# Substitutions at the interface between a nanobody and PqqD

The nanobody in this run covered a largely helical face of PqqD, the peptide chaperone of pyrroloquinoline quinone biosynthesis, here from Alphaproteobacteria. The surface took in a strand and neighbouring loops, and mixed nonpolar patches with acidic side chains. Every structure and binding outcome described here was computed, with no experiment behind it.

Target: MTDSAVPRFATGMKFRFDTVRERWVVLGPERLFLPDETAVEVLKLVDGQRSLDDIADALAARFDAPRETIAVDVAAMLRDLAEKGAIRL

Starting nanobody: QVQLQESGGGLVQAGGSLRLSCAASGYGVSRFSTGWYRQAPGKEREFVAAIRLLSITNYADSVKGRFTISRDNAKNTVYLQMNSLKPEDTAVYYCAAEWNIDPELKYWGQGTQVTVSS

The predicted pose of the binder on its target:
């Protein structure tokens, strides 16, 4: 399934490395998300230019999983974050 | 509400095989890191295997090569295939799921007994 949606972080949300916690976080005014190590690799590709398909393609070049599985996981994660107001699709 | 239901436990002779299932409801399994843990009487609960985002898997050294974790998104289920079972594998097996973007959201199943006789 092809998905041409282009994710970006919502206004006020920042994806950054937190030196106190020593981990990547998604931080907003009233929210904190603590993505796990693999989720962080997905979020590093969220730039407002790559579509979901582009992100899946980039990850398929790095991870030893079927491209369709990667696409499903990426879409599910980013839609969760969109429902929580952290990502715009 | 996320709920996890284990099944597939039972009594098996050493050297045998069992497949455990962890059926999830409330959310899709692709949104979680799902793991299996086990607890024998008088021991602490210990990690067995996990499957994470992008189908990345991890195994405890004691089960590596004998157990395989897998995920079936269509059935919303995670499996633990246990081969070459040993009496030391006897335990209650629990599945647990952690949301990949919010690890404070962790859910546990009720457990399923696995007994391996010599």
């Amino acid at each position: 399934m092809t998905d041409s949606a282009v994710p970006r972080f919502a206004t006020g949300m920042k994806f950054r490395f937190d030196t106190v916690r020593e981990r990547w976080v998604v931080l907003g005014p009233e929210r904190l998300f603590l993505p796990d190590e693999t989720a962080v690799e997905v979020l590093k590709l969220v730039d407002g230019q790559r579509s979901l398909d582009d992100i899946a393609d980039a990850l398929a070049a790095r991870f030893d999983a079927p491209r369709e599985t990667i696409a499903v996981d990426v879409a599910a994660m980013l839609r969760d974050l969109a429902e929580k107001g952290a990502i715009r699709l | 509400q996320v709920q996890l239901q284990e099944s597939g436990g039972g009594l098996v002779q050493a050297g045998g095989s069992l497949r455990l299932s962890c059926a999830a409801s409330g959310y899709g399994v692709s949104r979680f890191s799902t793991g299996w843990y086990r607890q024998a009487p008088g021991k602490e609960r210990e990690f067995v295997a996990a499957i994470r985002l992008l189908s990345i898997t991890n195994y405890a050294d004691s089960v590596k090569g004998r157990f395989t974790i897998s995920r079936d998104n269509a059935k919303n289920t995670v499996y633990l295939q246990m081969n070459s079972l040993k009496p030391e594998d006897t335990a209650v097996y629990y599945c647990a799921a952690e949301w990949n973007i919010d690890p404070e959201l962790k859910y546990w199943g009720q457990g399923t007994q696995v007994t391996v006789s010599s």

Numbering runs sequentially along each chain and follows no antibody scheme. All substitutions were in the binder.

At the outset, the binder's CDR2 laid L53 against target T38, A39 and D73, and L54 among target L59, F63 and I70. In CDR3, I101 met target F33, M77 and L81, while the backbones of N100 and I101 hydrogen-bonded to those of target D36 and L34. Binder R31, R52 and R71 formed salt bridges with target D80, D36 and D73, respectively.

## R31W, S33L, I101V and P103I

Against the starting design, this variant lost on predicted affinity. In CDR1, W31 reached target A39, M77 and L81, but traded the D80 salt bridge for a hydrogen bond. V101 kept only target F33, losing its backbone bond, and I103 eased away from target L34. Binder L33, like the serine, just grazed target D36. The new contacts apparently did not repay the loosening of CDR3.

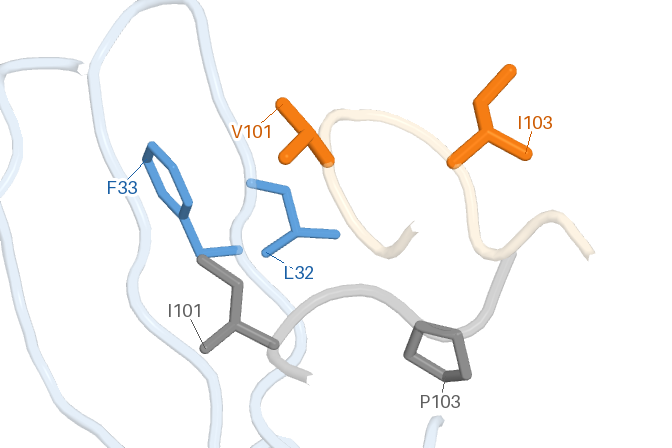
I101V and P103I near target L32 and F33, with the old binder laid onto the new pose, old side chains gray, new ones orange and target residues blue. Dashes in these pictures mark polar contacts in a single prediction; the description keeps to bonds found in a majority of the models.

## L54I and W99Q

L54I with W99Q impaired predicted binding. Isoleucine, which branches closer to the backbone than leucine, kept target F63 and I70 but exchanged L59 for T38. Q99 gave up the tryptophan's hydrogen bond to target D80 and only brushed K84. Either substitution could have been responsible.

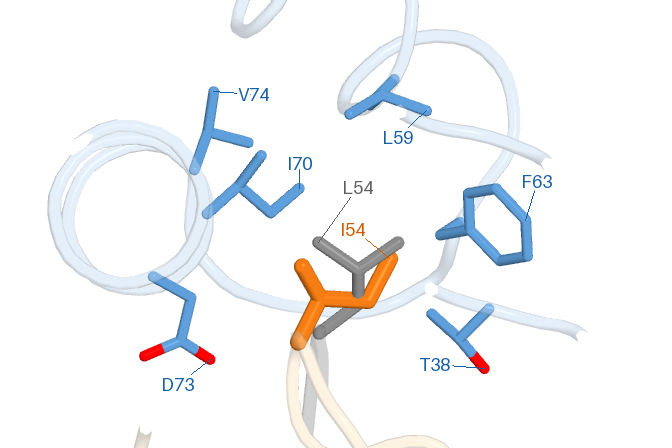
L54I among target T38, L59, F63, I70, D73 and V74.

## S33A and I56V

Predicted binding strength for S33A with I56V was higher than for the starting design. Binder A33 remained at the fringe of target D36, V56 held target T38 and F63 as isoleucine had, and nearby L54 gained target V42. Trimming the side chains may have let CDR2 settle more snugly. Both substitutions were carried forward.

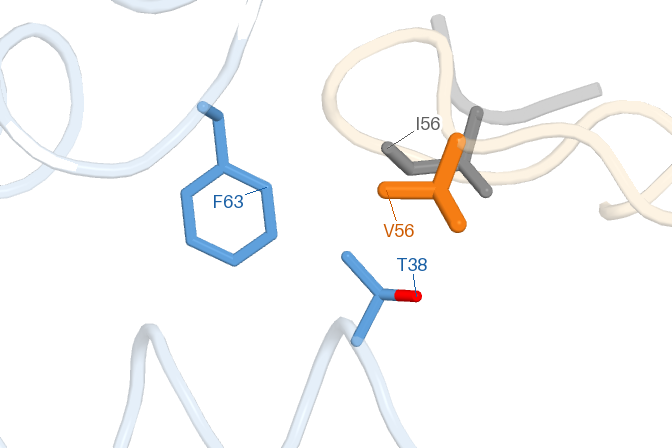
I56V beside target T38 and F63.

## R31K and I101L

This variant was predicted to bind about as strongly as the best design so far. K31 still lay against target D80, though without the salt bridge. L101 kept the backbone bond and target L81, exchanging F33 and M77 for P35, while binder W99 moved from target D80 to F33. These conservative changes mostly redistributed contacts, and neither was kept.

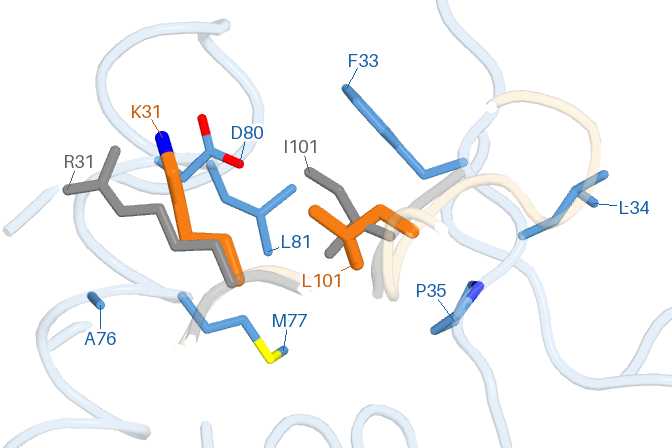
I101L and R31K with target F33, L34, P35, M77, D80 and L81.

## N100Y and I101V

Against the best design so far, this pair lost on computed affinity. Y100 preserved the backbone bond to target D36, but its ring found nothing to rest on. V101 kept its own backbone bond and touched target F33, P35 and L81, falling short of M77. Binder R31 gained a salt bridge to target E83, so the contacts did not clearly explain the loss.

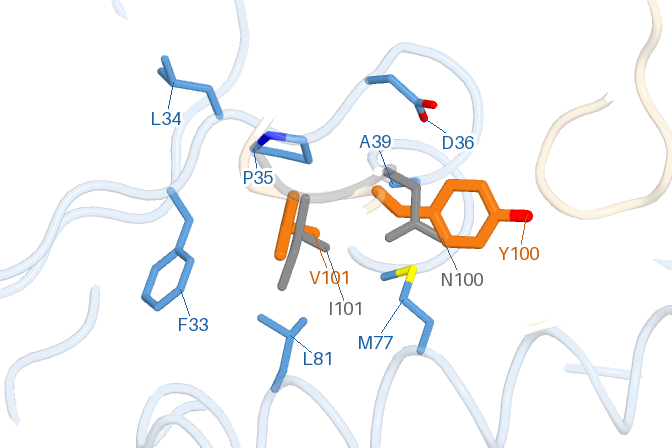
I101V and N100Y near target F33, L34, P35, D36, M77 and L81.

## S30D and S55R

S30D with S55R weakened modelled binding. In CDR1, D30 made only glancing contact while bringing a negative charge near target D73, which was probably unfavorable. In CDR2, R55 lay across target A65 and T69, adding contact but finding no partner for its charge.

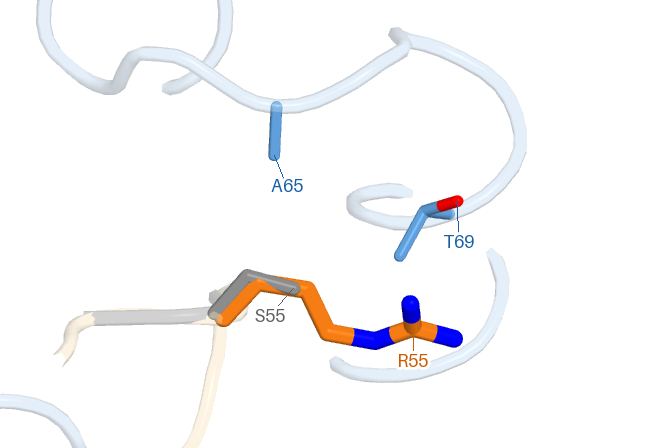
S55R beside target A65 and T69.

## R52K, I101P, D102W and E104L

Predicted binding strength for this variant was far lower than for the best design so far. It could not be placed reliably on the target, so its contacts were unknown. Proline lacks an amide hydrogen and could have disrupted the pairing of position 101 with target L34, but the R52 salt bridge was also at stake, and CDR3 had lost acidic residues to bulky nonpolar ones.

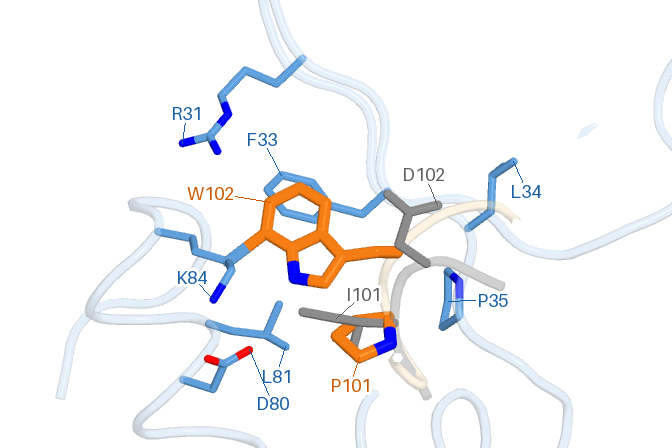
I101P and D102W with the target's R31, F33, L34, P35, D80, L81 and K84.

## L54F and V56S

This variant was predicted to bind far less strongly than the best design so far. F54 kept all the leucine's partners and added target T38, D73 and V74, whereas S56 let go of target T38 and F63. The ring may have crowded its pocket, or the missing nonpolar contact at 56 may have mattered more.

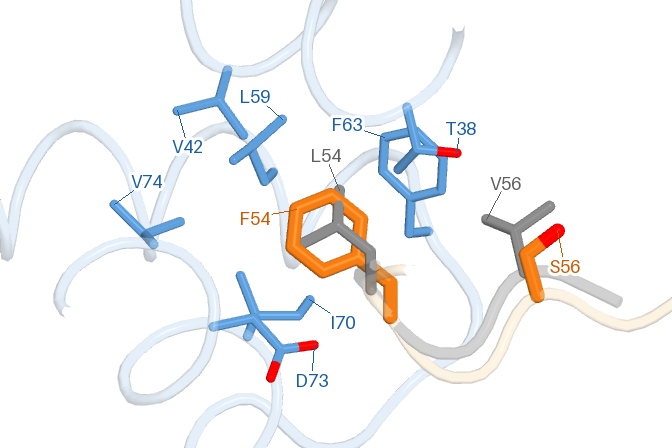
L54F and V56S among target T38, V42, L59, F63, I70, D73 and V74.

## S30R and N100R

Against the best design so far, the double arginine variant lost heavily on predicted affinity. R30 formed a salt bridge with target D73 and leaned on V72 and A76, while R100 kept only the backbone bond. Meanwhile binder L54 lost target V42, and I101 exchanged target M77 for P35. Complementing the acidic surface seemed not to make up for disturbed nonpolar packing.

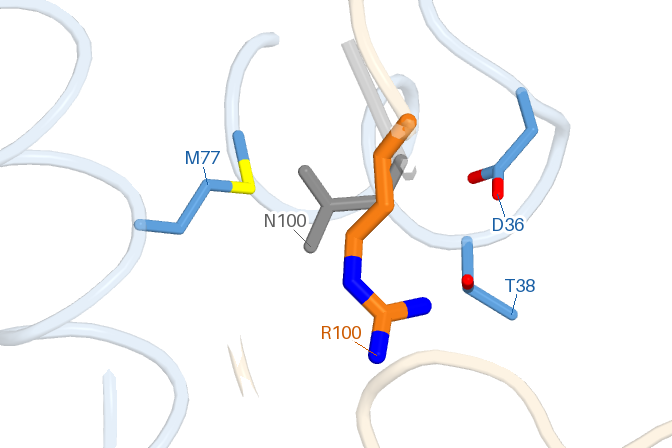
N100R near target D36, T38 and M77.

## R31P, R52K, L54Y and D102F

Together these substitutions severely impaired predicted binding, and no trustworthy arrangement of the complex emerged. They replaced the arginines that had paired with target D80 and D36, offered a hydroxyl-bearing ring to the nonpolar pocket, and added bulk to CDR3. The blame could not be apportioned.

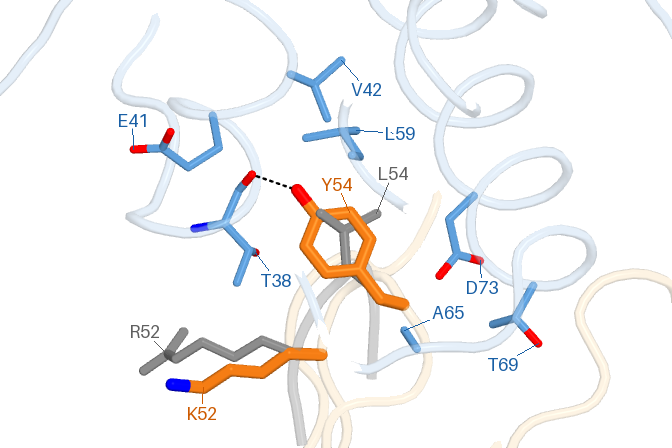
L54Y and R52K with target T38, E41, V42, L59, A65, T69 and D73.

## S30Q and L54W

Modelled binding strength for this pair was far below that of the best design so far. Q30 skimmed target D73 and A76 much as serine had. W54 retained the leucine's contacts and spread to target T38 and A65. As with phenylalanine, a wider footprint accompanied a worse result, suggesting that the pocket accepted large rings poorly.

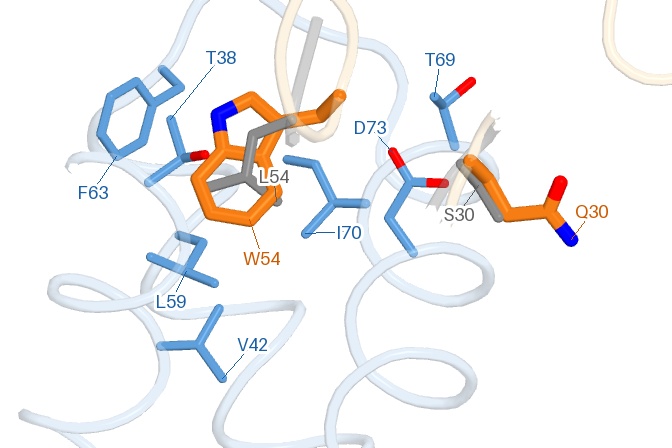
L54W and S30Q with target T38, V42, L59, F63, I70 and D73.

## R52I and D102L

This variant was expected to bind far more weakly than the best design so far. I52 rested against target E37 and T38 but could not replace the salt bridge to D36. L102 gained target F33, while binder L54 lost target V42. Leaving the target's aspartate without its positive partner was a plausible cost.

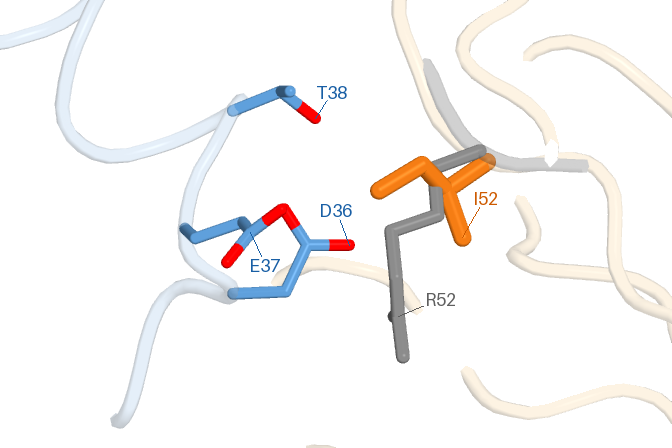
R52I beside target D36, E37 and T38.

## A33H and L54H

Against the best design so far, the double histidine variant lost by a wide margin on predicted affinity. Binder H33 hydrogen-bonded to target D36, and H54 added a hydrogen bond to target D73. However, H54 no longer reached target V42 or L59. Polar bonds at the rim were probably poor compensation for that nonpolar contact.

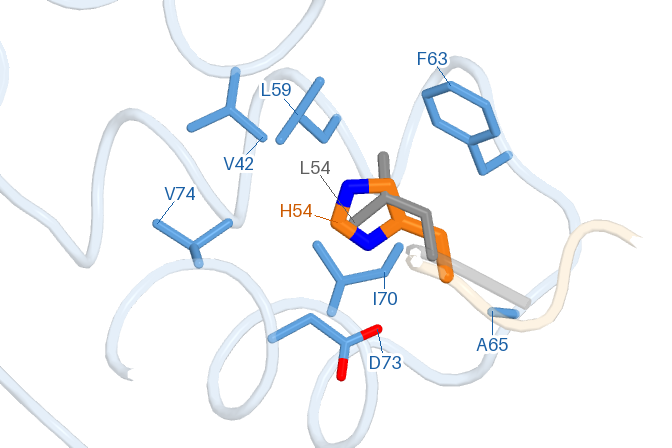
L54H among target V42, L59, F63, I70, D73 and V74.

## R31F, R52K, L54F and I101S

This combination sharply reduced predicted binding, and the nanobody shifted on the target. F31 left target D80 for A76, K52 failed to hold the D36 salt bridge, and F54 again spread across its pocket. S101 lost its nonpolar contacts and backbone bond, and the bond from binder N100 to target D36 went too. Binder W99 moved onto target P35, A39 and M77, apparently without making good those losses.

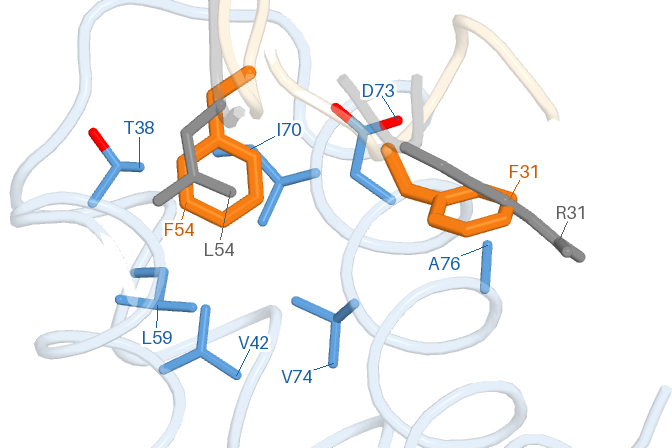
L54F and R31F with target T38, V42, L59, I70, D73, V74 and A76.

## S30I, S55A, N100I and I101L

Predicted binding strength for this variant was higher than for the best design so far. I30 settled against target D73 and A76, while A55 remained peripheral. I100 kept its backbone bond and added side-chain contact with target D36 and M77. L101 lay against target F33, P35 and L81 with its backbone bond intact. Binder L53 also reached target M77, W99 left target D80, and R31 gained a salt bridge to target E83 while approaching the like-charged K84.

Since I101L had earlier been part of a tie, the new isoleucines were attractive explanations, though neither was tested alone. All four substitutions were carried forward.

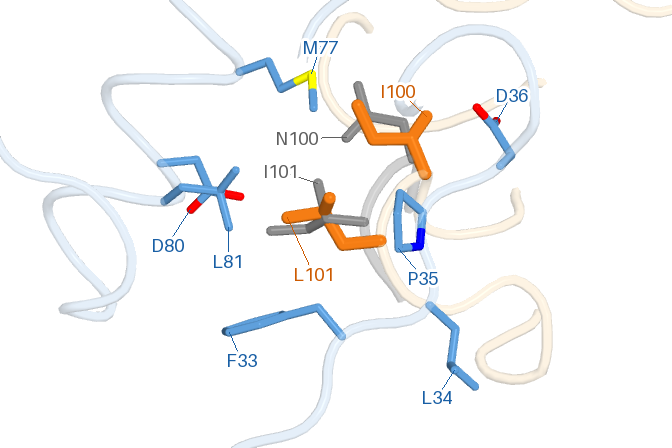
I101L and N100I with target F33, L34, P35, D36, M77 and L81.

## L54I and L101G

This variant was predicted to bind much less strongly than the best design so far. I54 lost target V42 and L59. G101 kept the backbone bond but had no side chain to offer target F33, P35 and L81. Both nonpolar patches were left underfilled, which probably explained the size of the drop.

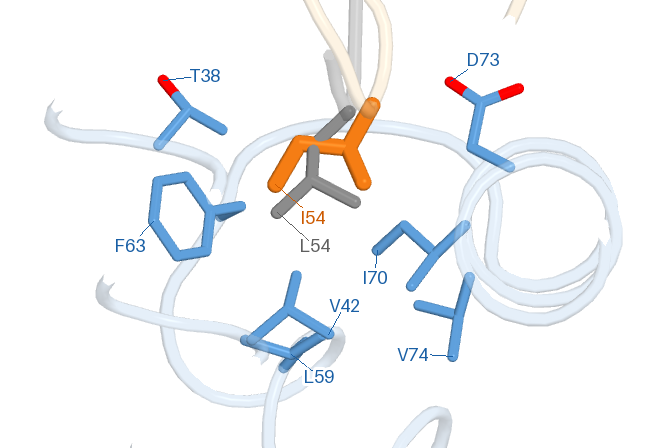
L54I among target T38, V42, L59, F63, I70, D73 and V74.

## L54E and L101F

Against the best design so far, this pair lost badly on computed affinity, and its position on the target was uncertain. Glutamate would have put a negative charge in a nonpolar pocket beside target D73, a likely penalty. Whether phenylalanine could have suited position 101 remained unresolved.

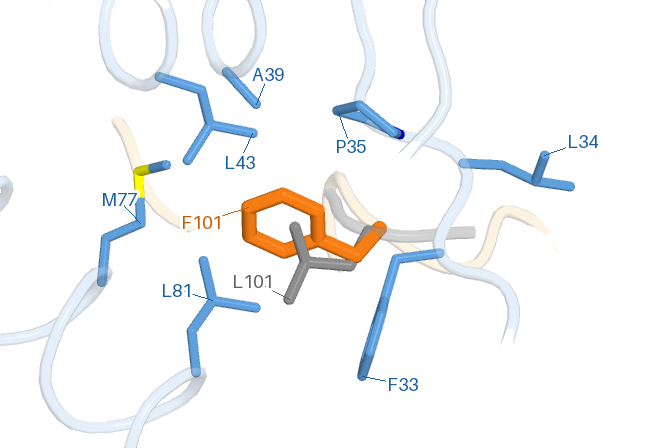
L101F with target F33, L34, P35, A39, L43, M77 and L81.

## R31K and W99D

R31K with W99D improved predicted binding. K31 kept the salt bridge to target D80, giving up the one to E83 but also the close approach to K84. D99 made no lasting contact, where tryptophan had lain against target F33 and K84. Relief of charge repulsion may have helped, though the contacts explained the gain only partly. Both substitutions were kept.

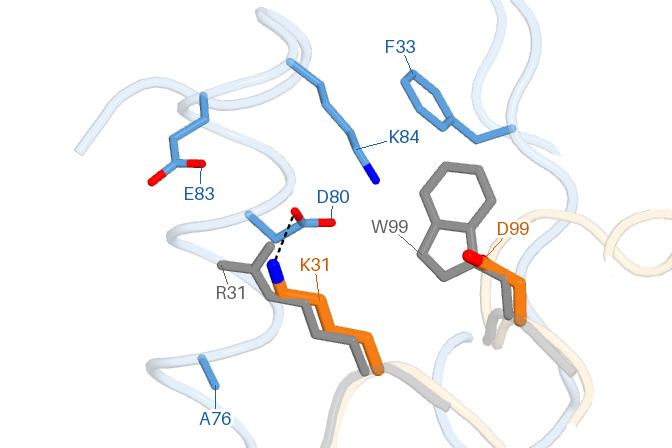
R31K and W99D near target F33, A76, D80, E83 and K84.

## What the predictions favor on PqqD

That last design was the best overall, with a confidently modelled interface and predicted binding far better than at the start. It carried S30I, R31K, S33A, S55A, I56V, W99D, N100I and I101L.

Final nanobody: QVQLQESGGGLVQAGGSLRLSCAASGYGVIKFATGWYRQAPGKEREFVAAIRLLAVTNYADSVKGRFTISRDNAKNTVYLQMNSLKPEDTAVYYCAAEDILDPELKYWGQGTQVTVSS

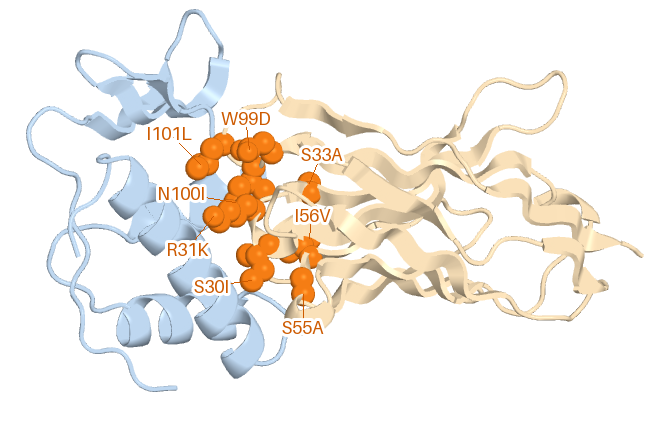
The final complex, with the target pale blue, the binder pale orange and side chains that differ from the start shown as orange spheres.

The predictions favored medium-sized aliphatic side chains on two nonpolar patches. Binder L54 filled the pocket of target T38, V42, L59, F63 and I70, flanked by L53 and V56. Every design replacing L54 fared worse, although each also carried other substitutions. At the other patch, leucine or isoleucine at binder 101 suited target F33 and L81, with I100 covering target M77 and I30 resting on target A76 and D73.

Around these patches, the favored designs kept backbone bonds from binder 54, 100 and 101 to target D73, D36 and L34. They also paired target D36 with binder R52, target D73 with framework R71, and target D80 with lysine or arginine at binder 31. Small residues served at binder 33 and 55, and tryptophan at 99 was dispensable.

The predictions argued against rings or polar side chains at binder 54, shrinking 101, replacing R52, and putting bulky nonpolar residues at 102. Extra contacts seldom paid when they came at the expense of the aliphatic packing or the existing salt bridges.